Designing a minibinder against a DinB-like protein

The target is a bacterial DinB-like domain-containing protein: MRVTDLNDTEFIPYFQPYINKLGDLILIDSLEDGLEKTINFFQSIPEEKLEFRYAEDKWTIKEIINHLIDSERVFCYRALRFSRQDKTALVGFNEDAYVLNSNANDRQLKALLEEYSLLRQATIIMYKSFNSEVLKLKGQAGSGMVSVRALGFLIAGHEKHHCEVIKERYL

The starting design is an 81-residue minibinder: QRYRPLSREQIIRALRQLLRHIEARRRRAERRGNDKKARDLAEFQEDAQEILDDLIQNGADPKEAQEELYDVMEDYIYYLN

In silico complex, binder last:
């Protein structure tokens, strides 16, 4: 499954710029990039930058990493339920409230990256278990419909977006 | 960057969905008294609405409209985060 296999009914337009960051990657490859490229990038960030905010109302780098972990857990939960043909409409989540209540700045980077790595490995195993029919299943999440494969690409594209933000605004 | 081309109708649908998303965030900012954020979001609404109007009323080229749409969307997600 490649990014170009997605059609515009498989995710809401708000997700399009995240998907656009992937070019035409294979789904599994896009997720696996995190286990080497993204972790190496986070490990390269100077210690003194980890709690830096480039503006008053913006997250620290630790809070961004925690947000990526939280978002991946939510996206995987949605993918799990839709893959099982569960028809329940799933609610969205308030990202700012999650970051506020995460206590991310008190966590060590090593601990955040350990959680990120273990979560991503579980995500990859789950997506490898899906056949092509399952990957196309859709469900209602937040403000619209999203497919199982679109959620996988969204994990990768959302992470790419935040890595770009860190590079451009924090470093 | 290259994208899969969208039809005029697909672009119109995307613009309408984007406008709904921005409106919801603007109302959240208003409820919290964040007037600067609400004004900034209103500007994103104006930008998206102009693209939509050009497609519906002025016969804008769908390829150019898609590029403009994606530029607005990218600026919007950077603004939110």
């Amino acid at each position: 499954m490649r990014v170009t296999d997605l059609n515009d009914t498989e995710f809401i337009p708000y997700f399009q710029p995240y998907i656009n960051k992937l070019g035409d990657l294979i789904l599994i490859d896009s997720l696996e990039d995190g286990l080497e490229k993204t972790i190496n990038f986070f490990q390269s960030i100077p210690e003194e930058k980890l709690e830096f905010r480039y503006a008053e109302d913006k997250w620290t780098i630790k809070e961004i990493i925690n947000h990526l972990i939280d978002s991946e857990r939510v996206f995987c939960y949605r993918a799990l339920r839709f893959s099982r043909q569960d028809k329940t409409a799933l609610v969205g989540f308030n990202e700012d409230a999650y970051v506020l209540n995460s206590n991310a700045n008190d966590r060590q980077l090593k601990a955040l990256l350990e959680e990120y790595s273990l979560l991503r490995q579980a995500t990859i195993i789950m997506y490898k278990s899906f056949n092509s029919e399952v990957l196309k299943l859709k469900g209602q999440a937040g403000s619209g419909m999203v497919s199982v494969r679109a959620l996988g690409f969204l994990i990768a594209g959302h992470e790419k977006h935040h890595c770009e933000v860190i590079k451009e605004r924090y470093l | 960057q290259r994208y899969r081309p969208l039809s005029r109708e697909q672009i119109i649908r995307a613009l309408r969905q984007l406008l709904r998303h921005i409106e919801a965030r603007r109302r959240r900012a208003e409820r919290r008294g964040n007037d600067k954020k609400a004004r900034d979001l209103a500007e994103f609404q104006e930008d998206a609405q102009e693209i939509l109007d050009d497609l519906i009323q002025n016969g804008a080229d769908p390829k150019e409209a898609q590029e403009e749409l994606y530029d607005v969307m990218e600026d919007y997600i950077y603004y939110l985060n």

The binder rests its first and third helices against the target. Helix 3 covers target Pro13, Tyr14, Pro17 and Tyr18 and reaches His161, while helix 1 runs past target Asp8, Pro13 and Tyr14. All structures and outcomes are computed, not measured, with each effect resting on a prediction model's interface score.

Each round mutates the parent, meaning the best binder so far, and is compared with it.

1. Problem: Binder His21 lies against target Tyr14, and the backbone of binder Tyr79 hydrogen-bonds to target Lys58. What does H21I/Y79E do? Solution: It scores level with the parent, which stays. Ile21 touches target Tyr14 and Ser143, and Glu79 keeps the backbone bond. Binder Arg13 loses its salt bridge to target Asp8, so gains and losses may cancel.

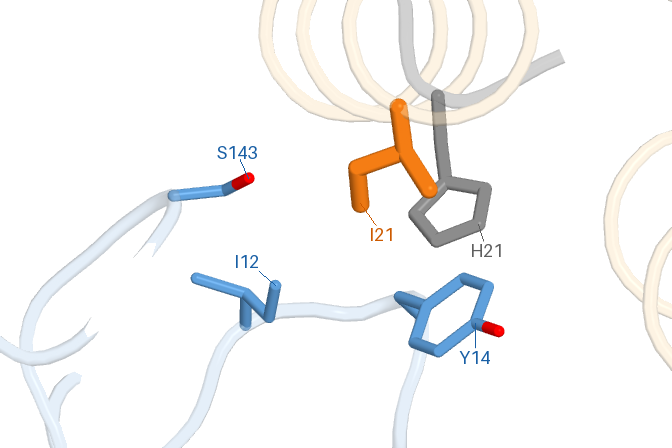
H21I, with the old side chain gray, the new one orange, and target Ile12, Tyr14 and Ser143 blue. These views use one predicted model apiece and draw its polar contacts as dashes; only those that persist from model to model count as bonds in the text.

2. Problem: Binder Met73, in helix 3, rests on target Pro13, Gln16 and Pro17. How does M73W fare? Solution: It is predicted to diminish binding greatly and is dropped. The model cannot place the binder reliably, perhaps because a rigid indole is too bulky for the space that flexible methionine fills.

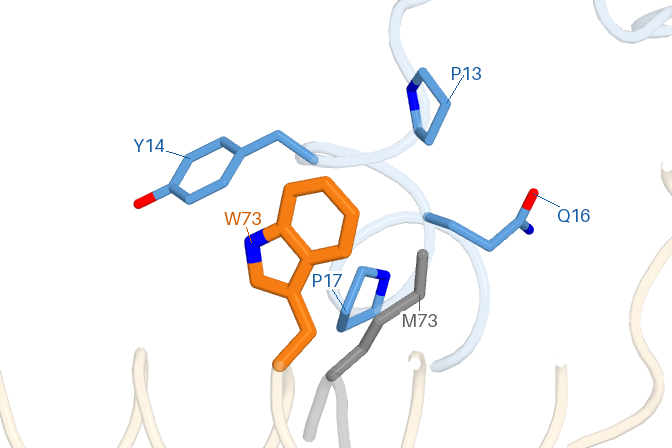
M73W beside target Pro13, Tyr14, Gln16 and Pro17.

3. Problem: Binder Gln17 touches target Pro13, and binder Tyr79 bonds through its backbone to target Lys58. What follows from Q17M/Y79L? Solution: The pair scores far below the parent and is discarded. No dependable arrangement emerges, so contacts cannot show which mutation is responsible.

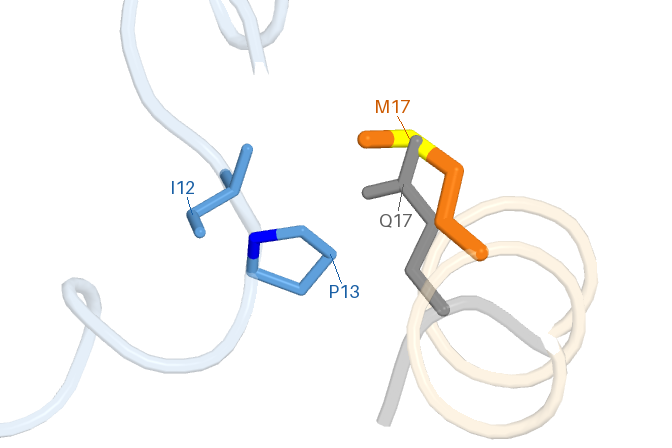
Q17M near target Ile12 and Pro13.

4. Problem: Binder Arg32, in helix 1, only grazes target Asn94. What is the effect of R32Q? Solution: The calculation favors it, and it becomes the parent. Gln32 has no stable contact, but binder Arg25 gains a salt bridge to target Glu95, and binder Arg4 a hydrogen bond to the backbone of target Thr4. Removing a charge from this arginine-rich helix may let it settle differently.

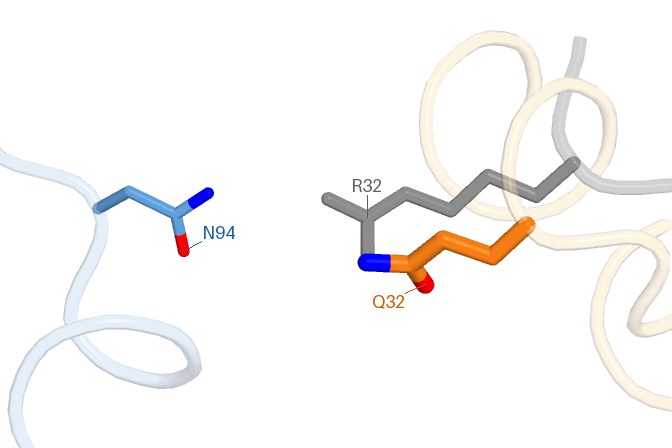
R32Q with target Asn94.

5. Problem: Binder Arg28 hydrogen-bonds to target Asn94 and pairs with target Asp96, while binder Met73 covers target Pro13 and Pro17. What does R28Y/M73I bring? Solution: It is predicted to boost binding greatly, and both mutations are carried forward. Tyr28 lies across target Asn94, Asp96 and Ala97, and Ile73 meets target Tyr14 and Pro17. A broad ring and a compact hydrophobic side chain plausibly fit these patches more closely, though their contributions cannot be separated.

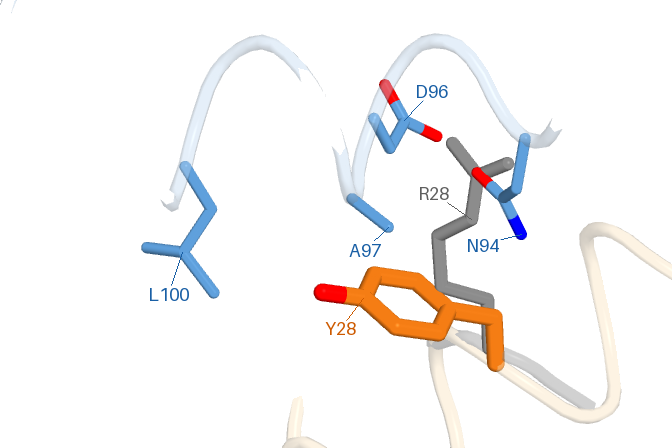
R28Y by target Asn94, Asp96, Ala97 and Leu100, with the old binder overlaid on the new pose.

6. Problem: Binder Ala14, in helix 1, sits against target Pro13. How does A14Y compare? Solution: It is far inferior by the score and is not kept. The new ring reaches target Ile12 as well as Pro13, but binder Leu6, Gln10 and Gln17 each lose a contact. The added bulk probably displaces its neighbors.

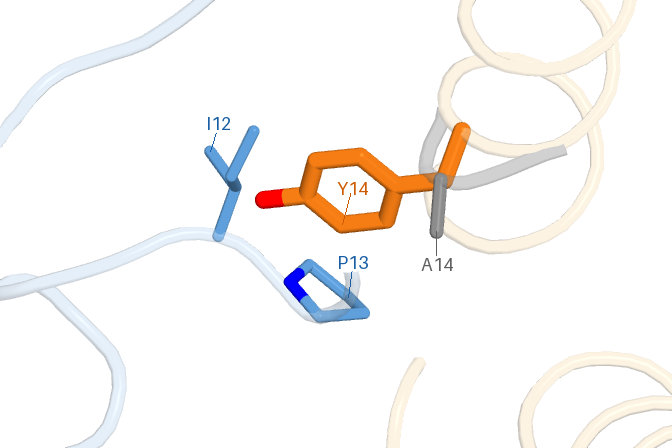
A14Y beside target Ile12 and Pro13.

7. Problem: Binder Arg31 has no lasting target partner, and binder Gln32 brushes target Leu100. What happens with R31E/Q32R? Solution: The score hardly moves, and the parent stands. Glu31 finds no partner, and Arg32 makes the same faint contact. Restoring arginine might be expected to undo round 4, but the neighboring glutamate may offset its charge.

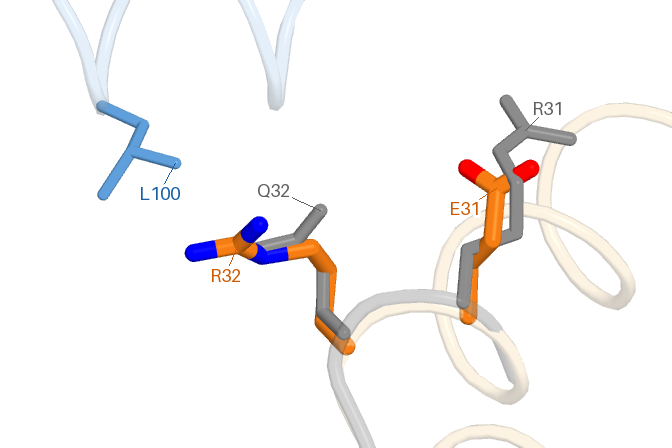
R31E/Q32R with target Leu100.

8. Problem: Binder Arg4, in the opening loop, lies along target Asn7 and Asp8, and binder Tyr28 covers target Asn94, Asp96 and Ala97. How does R4K/Y28I score? Solution: It scores below the parent and is set aside. Lys4 hydrogen-bonds to the backbone of target Leu6, while Ile28 scarcely reaches target Asn94. Losing the ring's broad surface is a likely cost, although the loop mutation may contribute.

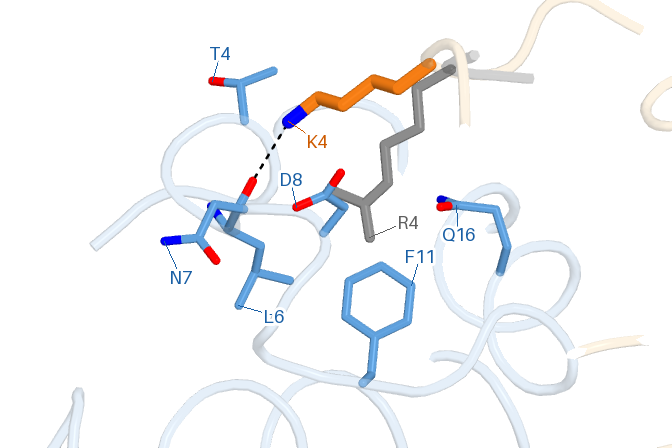
R4K near target Leu6, Asn7 and Asp8.

9. Problem: Binder Leu6 contacts target Pro13, and binder Ala24 skims target Asn94. What comes of L6A/A24L? Solution: Predicted binding is about the same, so the parent remains. Ala6 loses hold of the target, and Leu24 still only skims it. Binder Ile73 picks up target Pro13, possibly compensating for the shortened loop residue.

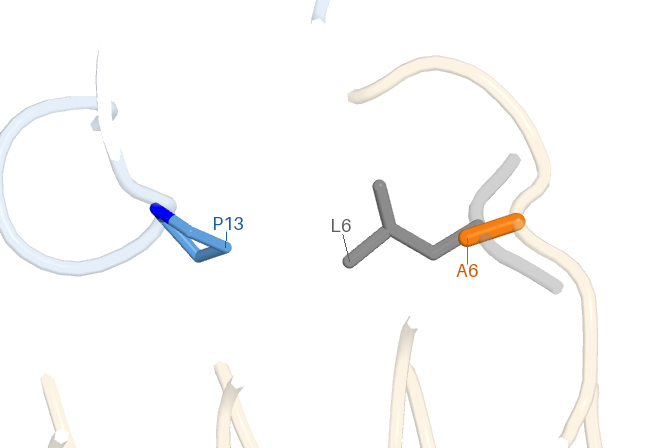
L6A with target Pro13.

10. Problem: Binder Tyr3 leans on target Gln16, and binder Arg4 on target Asn7 and Asp8. What does Y3F/R4Y do? Solution: The calculation disfavors it, and it is dropped. Phe3 keeps its partner, but Tyr4 retains only target Asp8. Losing a positive charge beside that acid may outweigh the hydrogen bonds that binder Asn81 gains with target Tyr54, His162 and Tyr170, though neither mutation is tested alone.

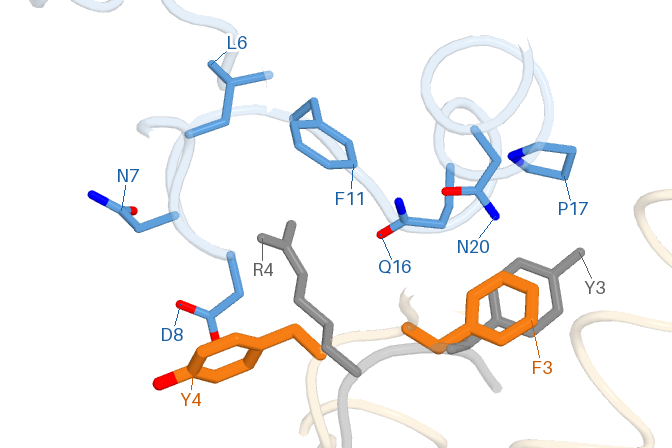
Y3F/R4Y near target Asn7, Asp8, Gln16 and Asn20.

11. Problem: Binder Asn34, in the loop after helix 1, lightly touches target Asp57. How does N34M fare? Solution: It roughly ties with the parent and is not adopted. Met34 rests more fully on target Asp57, while binder Tyr78 loses a backbone hydrogen bond to target Arg169. A nonpolar side chain probably gains little against an acid.

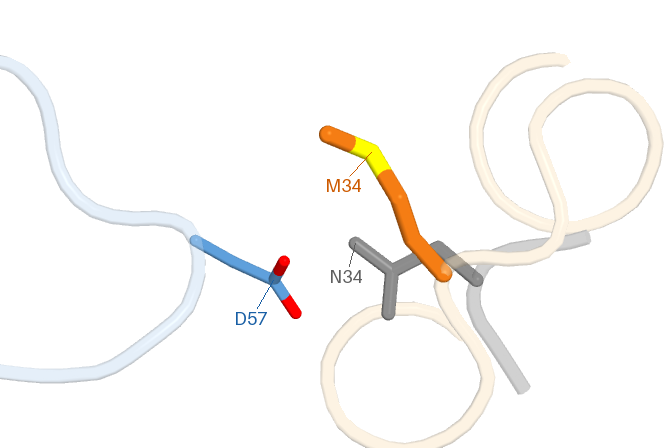
N34M beside target Asp57.

12. Problem: Binder Gln10 hydrogen-bonds to target Asp8, and binder Ile77 nestles among target Tyr14, Pro17, Tyr18 and His161. What is the effect of Q10K/I77K? Solution: It is predicted to diminish binding sharply, so the parent stays. Lys10 forms a salt bridge with target Asp8, and Lys77 with target Glu168. However, Lys77 leaves the cluster of rings, and the new charge pairs apparently cannot replace that hydrophobic packing.

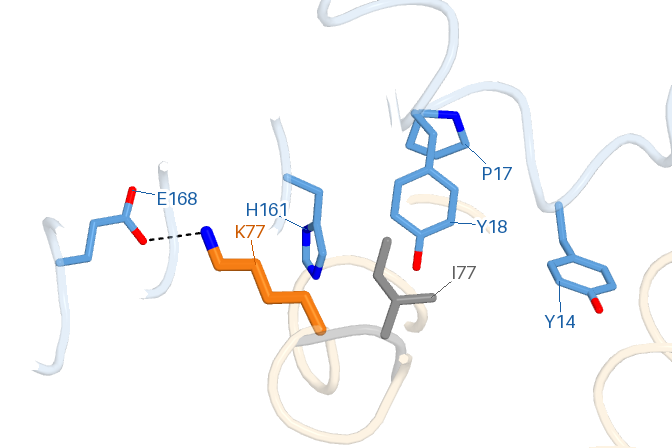
I77K with target Tyr14, Pro17, Tyr18, His161 and Glu168.

13. Problem: Binder Ile77 occupies that same cluster, and the backbone of binder Tyr79 bonds to target Lys58. How does I77A/Y79W compare? Solution: By the score it is inferior, and it is discarded. Trp79 preserves the backbone bond, but Ala77 offers only a backbone hydrogen bond to target His161. Together with round 12, this suggests that position 77 needs hydrophobic bulk, although both rounds include another mutation.

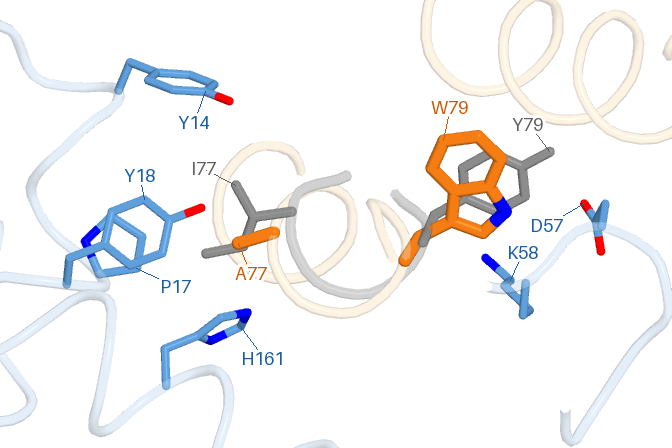
I77A/Y79W with target Tyr14, Pro17, Tyr18, Lys58 and His161.

14. Problem: Binder His21 touches target Tyr14, while binder Asp35, in helix 2, has no regular target partner. What follows from H21I/D35K? Solution: The pair scores above the parent and replaces it. Ile21 contacts target Tyr14 and Ser143, Lys35 stays free, and the backbones of binder Asn81 and target Trp59 gain a hydrogen bond. Isoleucine may suit the aromatic surface, but H21I/Y79E is neutral in round 1, so the charge reversal or the changed parent could also matter.

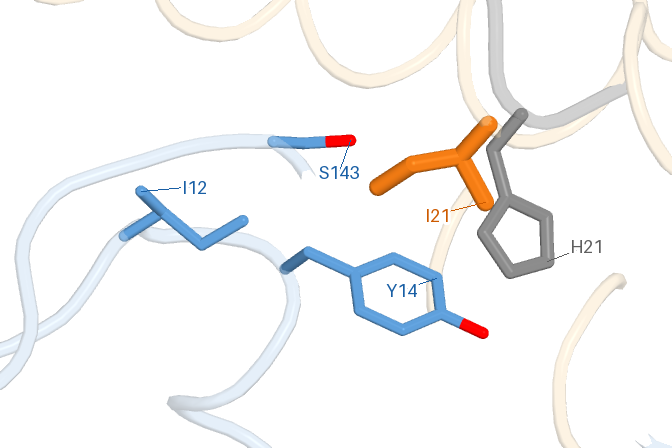
H21I near target Ile12, Tyr14 and Ser143.

15. Problem: Binder Arg2 makes no persistent target contact, and binder Ala24 just reaches target Asn94. What does R2K/A24S bring? Solution: The calculation shows no real preference, so the parent is retained. The Lys2 backbone hydrogen-bonds to target Asn20, and Ser24 remains peripheral. The bond between binder Asn81 and target Trp59 disappears, perhaps balancing the gain.

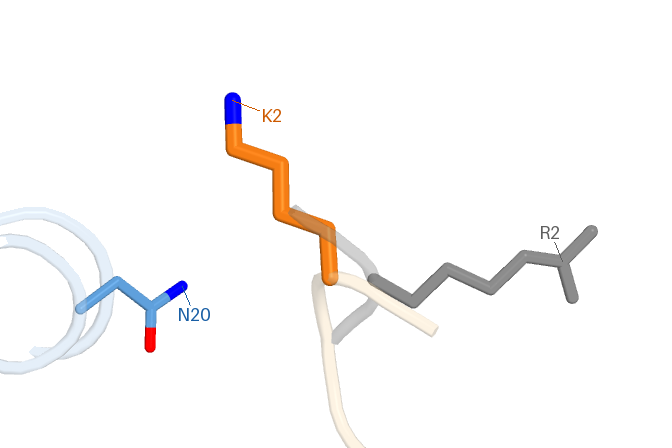
R2K beside target Asn20.

16. Problem: Binder Arg2 still lacks a stable partner in the parent. How does R2K fare alone? Solution: It scores about the same and is not kept. The backbone bond to target Asn20 reappears, suggesting that this contact at the chain's end adds little.

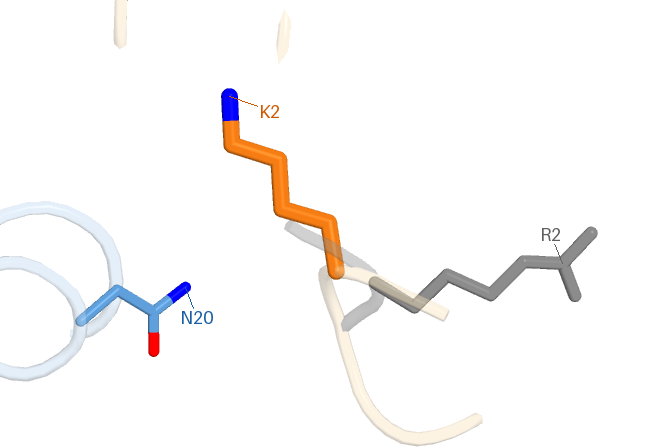
R2K with target Asn20.

The best design comes from round 14 and carries H21I/R28Y/R32Q/D35K/M73I. It scores far above the start, and its interface is predicted with confidence.

Its sequence is: QRYRPLSREQIIRALRQLLRIIEARRRYAERQGNKKKARDLAEFQEDAQEILDDLIQNGADPKEAQEELYDVIEDYIYYLN

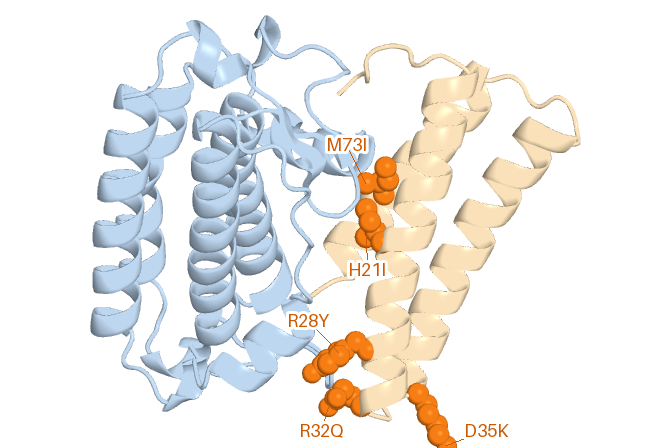
The final complex, with the target pale blue, the binder pale orange, and side chains that differ from the start as orange spheres.

What does this target want from a binder? The predictions favor a hydrophobic core over target Pro13, Tyr14, Pro17 and Tyr18, with branched, medium-sized side chains at binder positions 73 and 77, probably also at 21, and a small residue at 14. Nearby, binder Tyr78 lies against target His161 and Val165 and hydrogen-bonds to target Lys21 and Glu164, though it is never varied. Position 79 makes its contact through the backbone.

At the patch from target Asn94 to Ala97, the favored design places an aromatic ring at position 28, with binder Arg25 and Lys37 pairing with the acids there. Glutamine at 32 is favored over the starting arginine, and keeping binder Arg4 near target Asp8 appears helpful. The predictions argue against large rings at 14 or 73, and, less directly, against shrinking or charging 77 or exchanging the ring at 28 for a short branched side chain.